# A minibinder for RecX

The target was the regulatory protein RecX from Candidatus Methylospira mobilis.

Target sequence: MSEADPRVQARATAVALLARREHSRAELLRKLKSKGHDETVSSQVIDELGGADWQNDERFVSDFVRSRTNRGWGPQRILFALRERGIAGSLLKSCLQHQDFDLRIFETYTRKYGSGAPATTREAGACARFLAQRGYTQEQIRKLFKQLALSAFDTIDELSEHE

Starting binder: QVEPAPDVDDEEAAALEELIERVNSQAPDAWAEFNDDGDEVIFDFVEPVQKQVKIDAKDVAIAYRKNAGMSLEEFLAAVRAQ

The two are predicted to dock like this:
């Protein structure tokens, strides 16, 4: 009969996963189960790792939000993805409070399309669909297009000042 | 930033970073990024109904490097057909 301790095996797997990146408790539990570990054993191991601060949902959320905003994700997509990973309650409600999505949407737009405003209504519609799929709100998209229009106007004014 | 999975070598990782940058800056109807673990590339296509294609990152790297003469549009069409 094998004398291998299932907790030792589950713990080794969980530690290896956490060494690569932060995980939410729920995500880590799902991964251990999908790798064939017993759910009750996995839950106990994860709780022990949480007590030792190897796993921490607050730290996971902080890293996730930072990573995804840097990749151009909007707030709606970030919140949905966090909810899928078991984040809820006050942590979910407060996780975006330090992010400037009016700045982030502008950065995402310029990375994709350059600094110019959309030239046609069709192009503006395509940009809006893209940004909505990245998780930006309609209000953020409207603010962006207003800002792009003002920047184009300011550029024209700057050029005329030197004639 | 998400690191590629350990089985993706440095040349494959460089190819994936180049592809992702090309898609994100040059393909108006698409977006590409690694999943959380770096072992898949997620391609999002902008359509009336959003379509996502998830492919093993090493497989994407091999295919992209092998098909260097293929235009980005042709490559993305092949991805979309998955």
């Amino acid at each position: 009969m094998s004398e291998a301790d299932p907790r030792v095996q589950a713990r080794a797997t969980a530690v290896a996963l956490l060494a690569r990146r932060e995980h939410s408790r729920a995500e880590l539990l799902r991964k251990l189960k999908s790798k064939g570990h017993d759910e009750t054993v996995s839950s106990q191991v994860i709780d022990e790792l949480g007590g030792a601060d190897w796993q921490n949902d607050e730290r996971f959320v902080s890293d996730f939000v930072r990573s995804r905003t840097n990749r151009g994700w909007g707030p709606q997509r970030i919140l949905f993805a966090l909810r899928e990973r078991g984040i809820a309650g006050s942590l979910l409600k407060s996780c975006l409070q330090h992010q400037d999505f009016d700045l982030r949407i502008f950065e995402t737009y310029t990375r994709k399309y350059g600094s110019g405003a959309p030239a046609t209504t069709r192009e503006a519609g395509a940009c809006a669909r893209f940004l909505a799929q990245r998780g930006y709100t309609q209000e953020q998209i409207r603010k962006l297009f207003k800002q792009l229009a003002l920047s184009a106007f300011d550029t024209i004014d700057e050029l005329s000042e030197h004639e | 930033q998400v690191e590629p999975a350990p089985d993706v070598d440095d040349e494959e990782a460089a190819a994936l970073e180049e592809l992702i940058e090309r898609v994100n800056s040059q393909a108006p109807d698409a977006w590409a990024e690694f999943n959380d673990d770096g072992d898949e590339v997620i391609f999002d296509f902008v359509e009336p109904v959003q379509k996502q294609v998830k492919i093993d990152a090493k497989d994407v790297a091999i295919a992209y490097r092998k098909n260097a003469g293929m235009s980005l549009e042709e490559f993305l069409a092949a991805v979309r057909a998955q």

All structures and outcomes here came from computational predictions, and none was checked by experiment.

## The first strand and its neighboring loops

The mutant Asp36Glu/Phe45Tyr was predicted to destabilize the complex. In the starting design, the first incumbent, loop residue Asp36 formed salt bridges with target Arg68 and Arg85 and a backbone hydrogen bond to target Arg21. Phe45, on the second strand, only grazed target Gln133. The mutant could not be placed reliably on RecX, and neither mutation could be singled out.

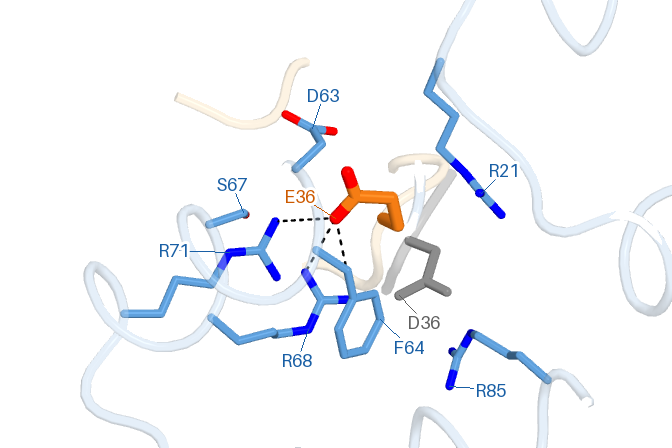
Asp36Glu near target Arg21, Arg68 and Arg85, with the old side chain in gray, the new one in orange and target residues in blue. In every panel, a dashed line is a polar contact in that particular model; the text goes by what most predictions agree on, which may be fewer bonds.

Glu33Arg/Val49Asp came out behind in the prediction. Glu33, on the first strand, had packed against and hydrogen-bonded to target Trp73 while pairing with target Arg77 and Arg134. Loop residue Val49 had no steady contact. Placing a positive charge among arginines plausibly caused repulsion, although the mutant's pose was too uncertain to show it.

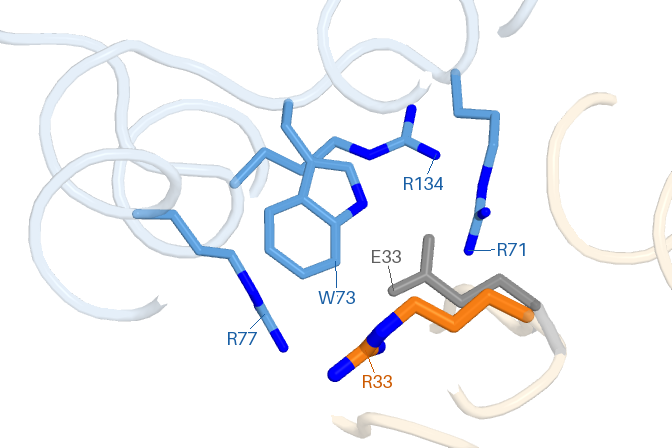
Glu33Arg with target Arg71, Trp73, Arg77 and Arg134.

Ala30Trp/Trp31Tyr/Asp37Glu was predicted to be harmful. On the first strand, Ala30 had made a backbone hydrogen bond to target Lys112, and Trp31 had lain against target Lys112, Phe130 and Arg134. Loop residue Asp37 had formed salt bridges with target Arg21 and Lys31. Three contacting residues changed size at once, and with no trustworthy pose their effects could not be separated.

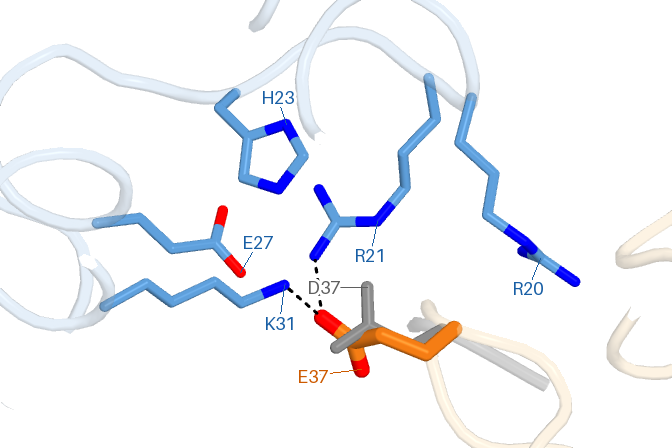
Asp37Glu near target Arg20, Arg21 and Lys31.

## The amino-terminal region and the first strand

Glu12Gln came out about level with the incumbent in the prediction. This residue in the first helix had no steady target contact, so its charge may have mattered little. The mutant's pose was uncertain, however, and the starting design stayed.

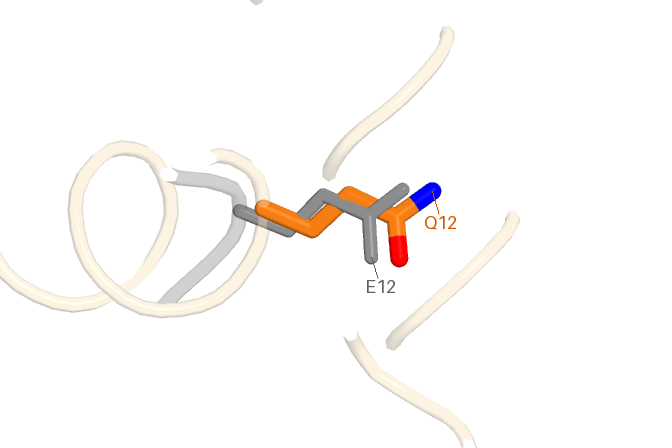
Glu12Gln, with no target residue close enough to be drawn.

Pro4Lys/Ala30Gly/Glu33Lys was predicted to destabilize the complex. Pro4, in the amino-terminal loop, had only brushed target Arg20, and no dependable pose emerged for the mutant. Charge reversal at position 33 was again a suspect, but glycine could also have loosened the first strand.

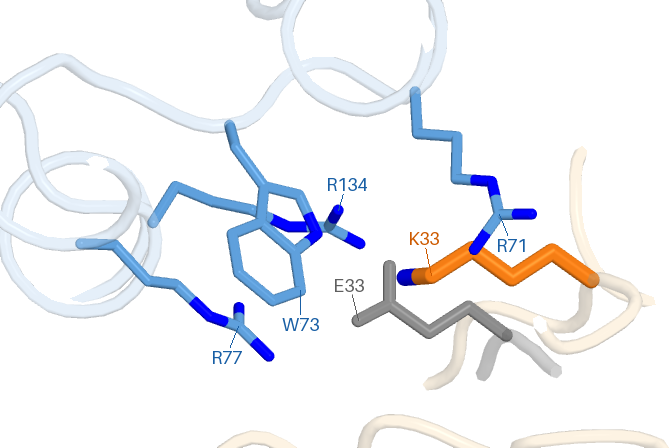
Glu33Lys with target Arg71, Trp73, Arg77 and Arg134.

Glu3Arg was predicted to be harmless. A faint contact with target Arg20 became a backbone hydrogen bond, with no clear benefit, so the mutation was not kept. Charge seemed to matter little at this peripheral loop position.

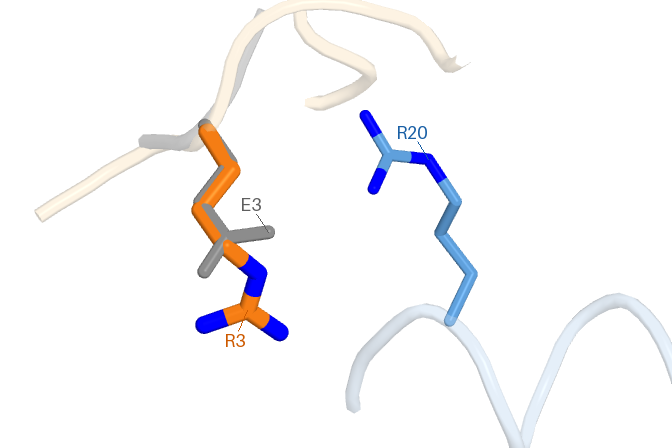
Glu3Arg beside target Arg20.

Next door, Val2Gly made no appreciable difference to the prediction and was also left out. Valine had skimmed target Arg68 and Arg71, and glycine skimmed only Arg71. The side chain apparently had little to lose.

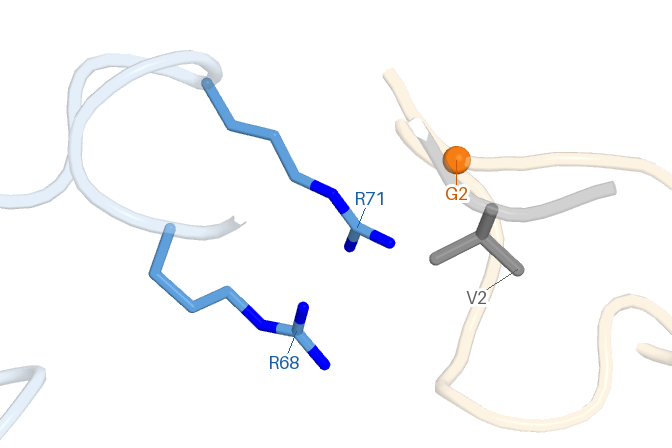
Val2Gly with target Arg68 and Arg71.

## Around target Trp73 and Arg129

Glu33Leu was predicted to be harmful. Leucine could in principle pack on a tryptophan, but its side chain could neither hydrogen-bond to target Trp73 nor pair with the nearby arginines. The mutant had no reliable pose. As a single mutation, it suggested that hydrophobic bulk could not replace the carboxylate here.

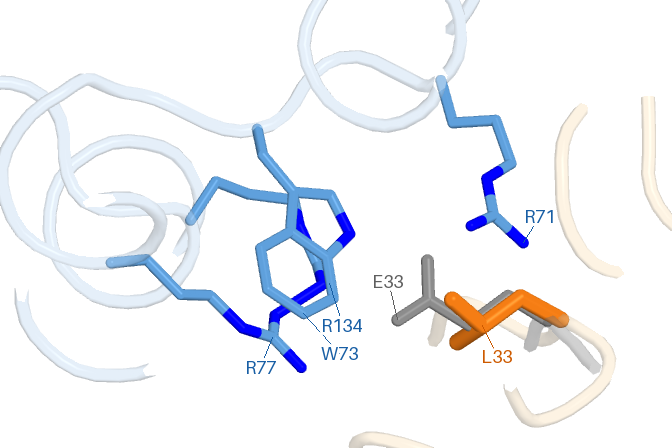
Glu33Leu with target Arg71, Trp73, Arg77 and Arg134.

Glu33Asp was predicted to stabilize the complex greatly and became the incumbent. Aspartate, one methylene shorter, kept the hydrogen bond to target Trp73 but formed its salt bridge with Arg71 instead of Arg77 and Arg134. Elsewhere, binder Phe45 gained a backbone hydrogen bond to target Gln133, and binder Glu47 gained a salt bridge with target Arg129. The shorter acid may have let the binder settle more closely against the target.

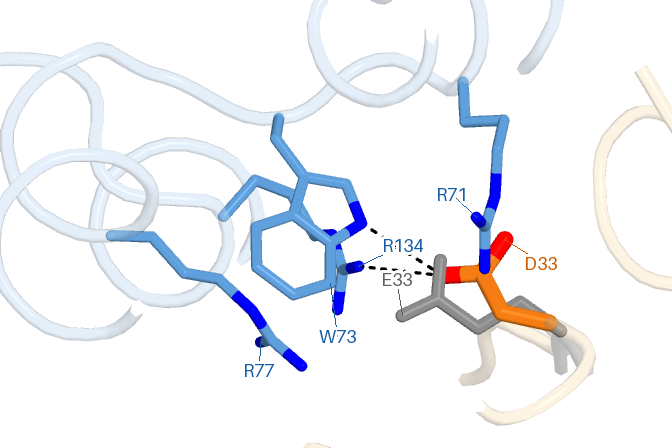
Glu33Asp with target Arg71, Trp73, Arg77 and Arg134.

Glu3Lys/Glu47Asp came out ahead in the prediction, and both mutations were carried forward. Lys3 lost the faint contact with target Arg20, loop residue Asp47 preserved the salt bridge with target Arg129, and binder Gln50 stopped packing on target Gln133. These contacts did not explain the gain or show which mutation produced it.

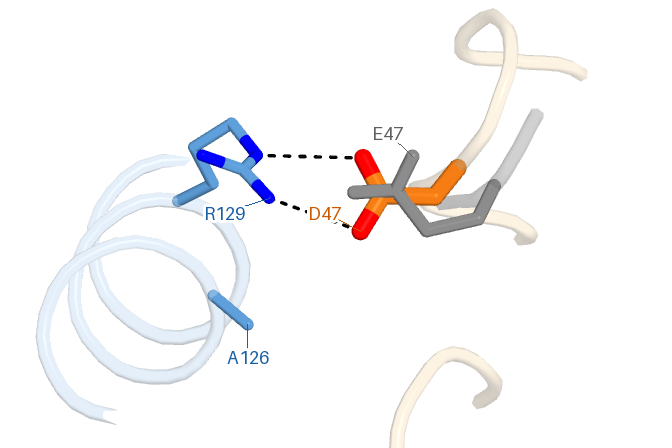
Glu47Asp with target Ala126 and Arg129.

Asp33Leu/Gln50Val fell far behind the new incumbent in the prediction. Leu33 packed on target Trp73 but gave up the hydrogen bond to it and the salt bridge with Arg71. Val50, like the glutamine before it, only grazed target Gln133. Binder Asn24 and Phe45 lost backbone hydrogen bonds, and Val46 stopped packing on target Arg129. Given the earlier leucine result, position 33 was the likelier cause.

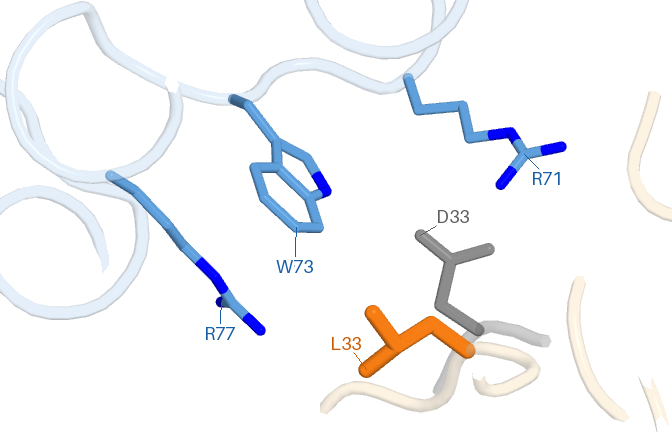
Asp33Leu with target Arg71, Trp73 and Arg77.

## Around target Lys112 and Arg71

Asn24Ser was predicted to be harmless. Serine, in the binder's first helix, retained the backbone hydrogen bond to target Lys112 and added a hydrogen bond to target Arg111. The extra bond brought no clear advantage, perhaps because it merely replaced one with water, and Asn24 stayed.

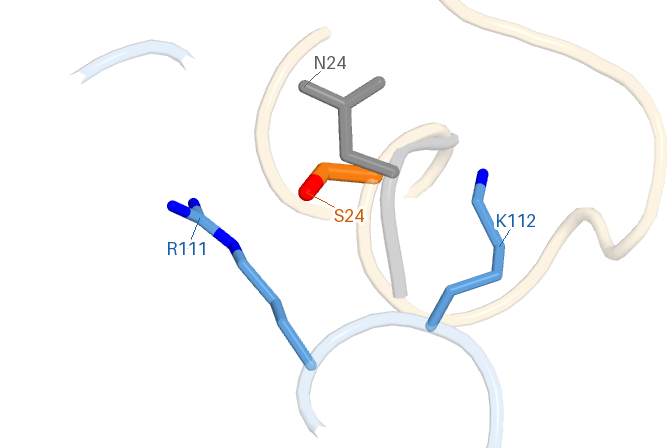
Asn24Ser with target Arg111 and Lys112.

Asp33Tyr/Val46Gln/Asp47Leu was predicted to destabilize the complex severely. Tyr33 packed on target Trp73 and Arg77 and hydrogen-bonded to Arg77, but the Arg71 salt bridge was gone. In the loop, Gln46 kept valine's contact with target Gln133 but not those with Arg129 and Phe130, while Leu47 had no steady partner. Binder Val23, Pro28 and Ala30 also lost backbone hydrogen bonds to target Lys112 or Tyr113. The new aromatic packing apparently could not offset losses this widespread.

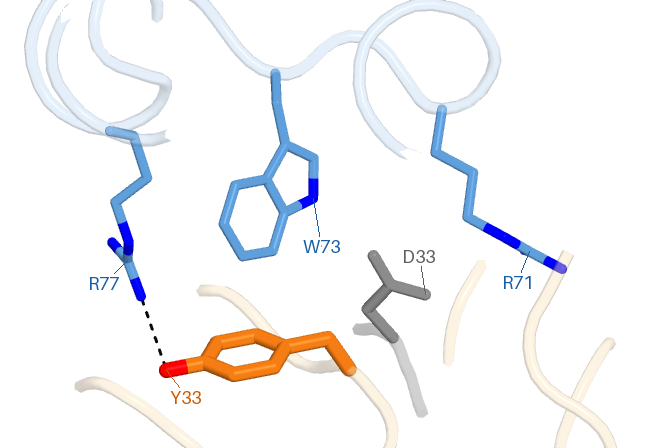
Asp33Tyr with target Arg71, Trp73 and Arg77.

Ser25Thr/Gln50Pro/Ala78Gln was predicted to be helpful and became the incumbent. As with the residues they replaced, Thr25 in the first helix brushed target Arg111 and Lys112, Pro50 brushed target Gln133, and Gln78 in the third helix had no steady contact. Binder Val46 stopped packing on Gln133. Proline may have stiffened its loop, but the contacts offered no explanation and no mutation was isolated.

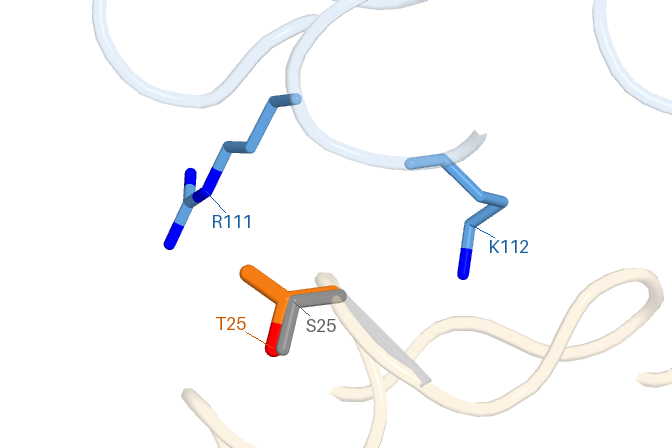
Ser25Thr with target Arg111 and Lys112.

Asp33Asn/Gln52Phe came out far behind in the prediction. Asparagine is about the size of aspartate but uncharged, and it kept only a glancing contact with target Arg71, losing both the salt bridge and the hydrogen bond to Trp73. On the third strand, Phe52 packed on target Gln133, whereas glutamine had grazed Arg77. The result suggested that position 33 needed charge as well as small size, although Phe52 might have contributed.

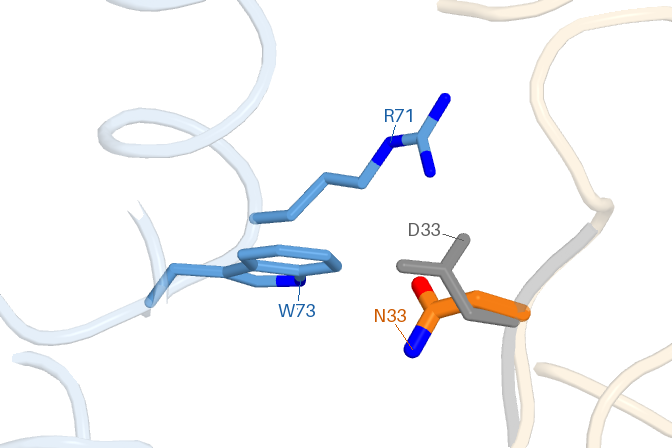
Asp33Asn with target Arg71 and Trp73.

## Around target Arg68 and Gln133

Pro4Ala/Asp36Gln was predicted to be very harmful. Neither residue at position 4 contacted the target steadily. Asp36 had paired with target Arg68 and Arg85, despite lying near the like-charged target Glu27. Gln36 lost both salt bridges and the backbone hydrogen bond to target Arg21, and merely brushed target Arg30 and Glu84. Removing the acid probably cost the binder an anchor and let it shift.

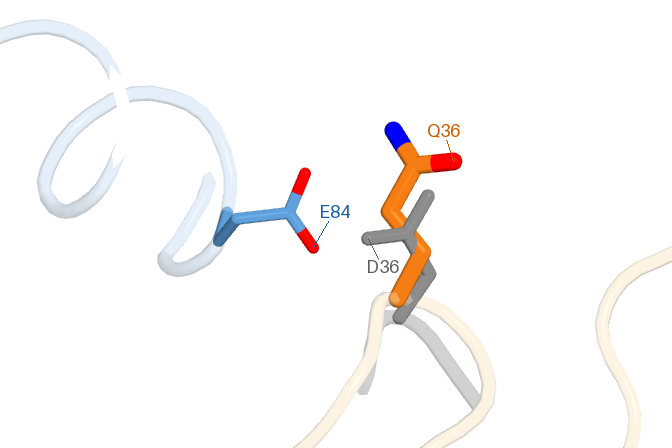
Asp36Gln near target Glu84, with the old binder laid onto the new pose.

Phe45Tyr, this time alone, was predicted to destabilize the complex. The backbone hydrogen bond to target Gln133 dwindled to a slight touch. Binder Pro50 gained packing on Gln133, but Val46 lost its packing on target Arg129 and Phe130, and Asp47 lost its salt bridge. The added hydroxyl may have displaced the second strand and the loop after it. The incumbent stayed.

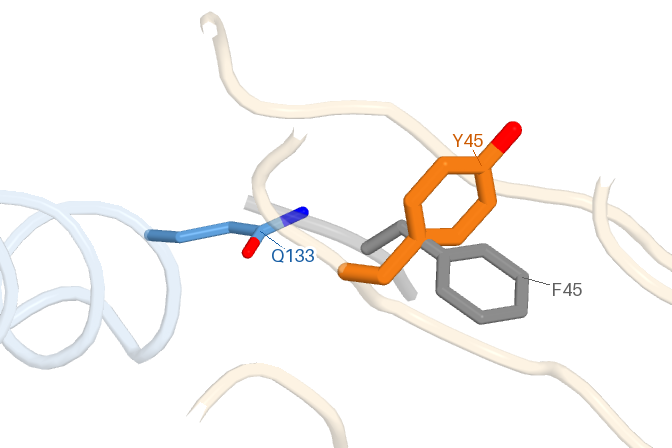
Phe45Tyr beside target Gln133.

## The whole interface

The best design carried Glu3Lys/Ser25Thr/Glu33Asp/Glu47Asp/Gln50Pro/Ala78Gln. It came out far ahead of the start in the prediction, with a confidently modelled interface.

Final binder: QVKPAPDVDDEEAAALEELIERVNTQAPDAWADFNDDGDEVIFDFVDPVPKQVKIDAKDVAIAYRKNAGMSLEEFLAQVRAQ

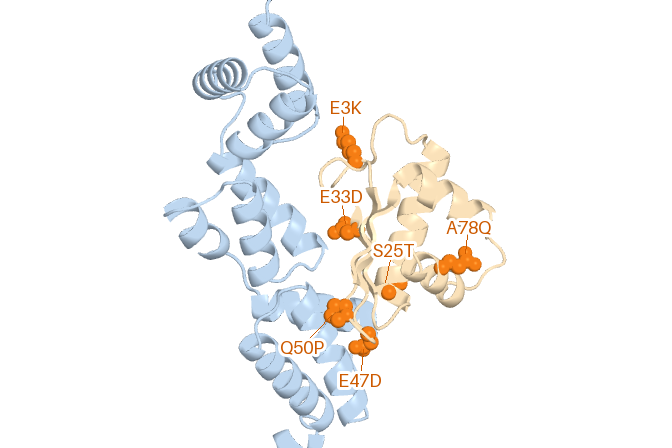
The final complex, with the target in pale blue, the binder in pale orange and the side chains that differ from the start as orange spheres.

Against this arginine-rich surface, the predictions favored well-placed acids. The clearest preference was for aspartate at binder position 33, facing target Arg71 and Trp73. It beat glutamate, and every mutant with a neutral or positive residue there fell behind. The predictions also favored keeping Asp36 against target Arg68 and Arg85, and an acid at position 47 against Arg129. Binder Asp37 paired with target Arg21 and Lys31, Asp44 with Arg77 and Arg134, and Glu21 with Arg111, although none of these was tested alone.

Packing and backbone geometry supplied the rest. The favored design kept the large ring of Trp31 against target Thr108, Lys112, Phe130 and Arg134, and the small hydrophobic Val46 against Arg129 and Phe130. Phenylalanine was preferred to tyrosine at position 45, and binder residues 23, 24, 27, 28 and 30 made backbone hydrogen bonds to target Lys112 or Tyr113. Positions 2, 3 and 24 tolerated the changes tried. Above all, the predictions argued against neutralizing or reversing the interface acids, or trading their salt bridges for extra packing.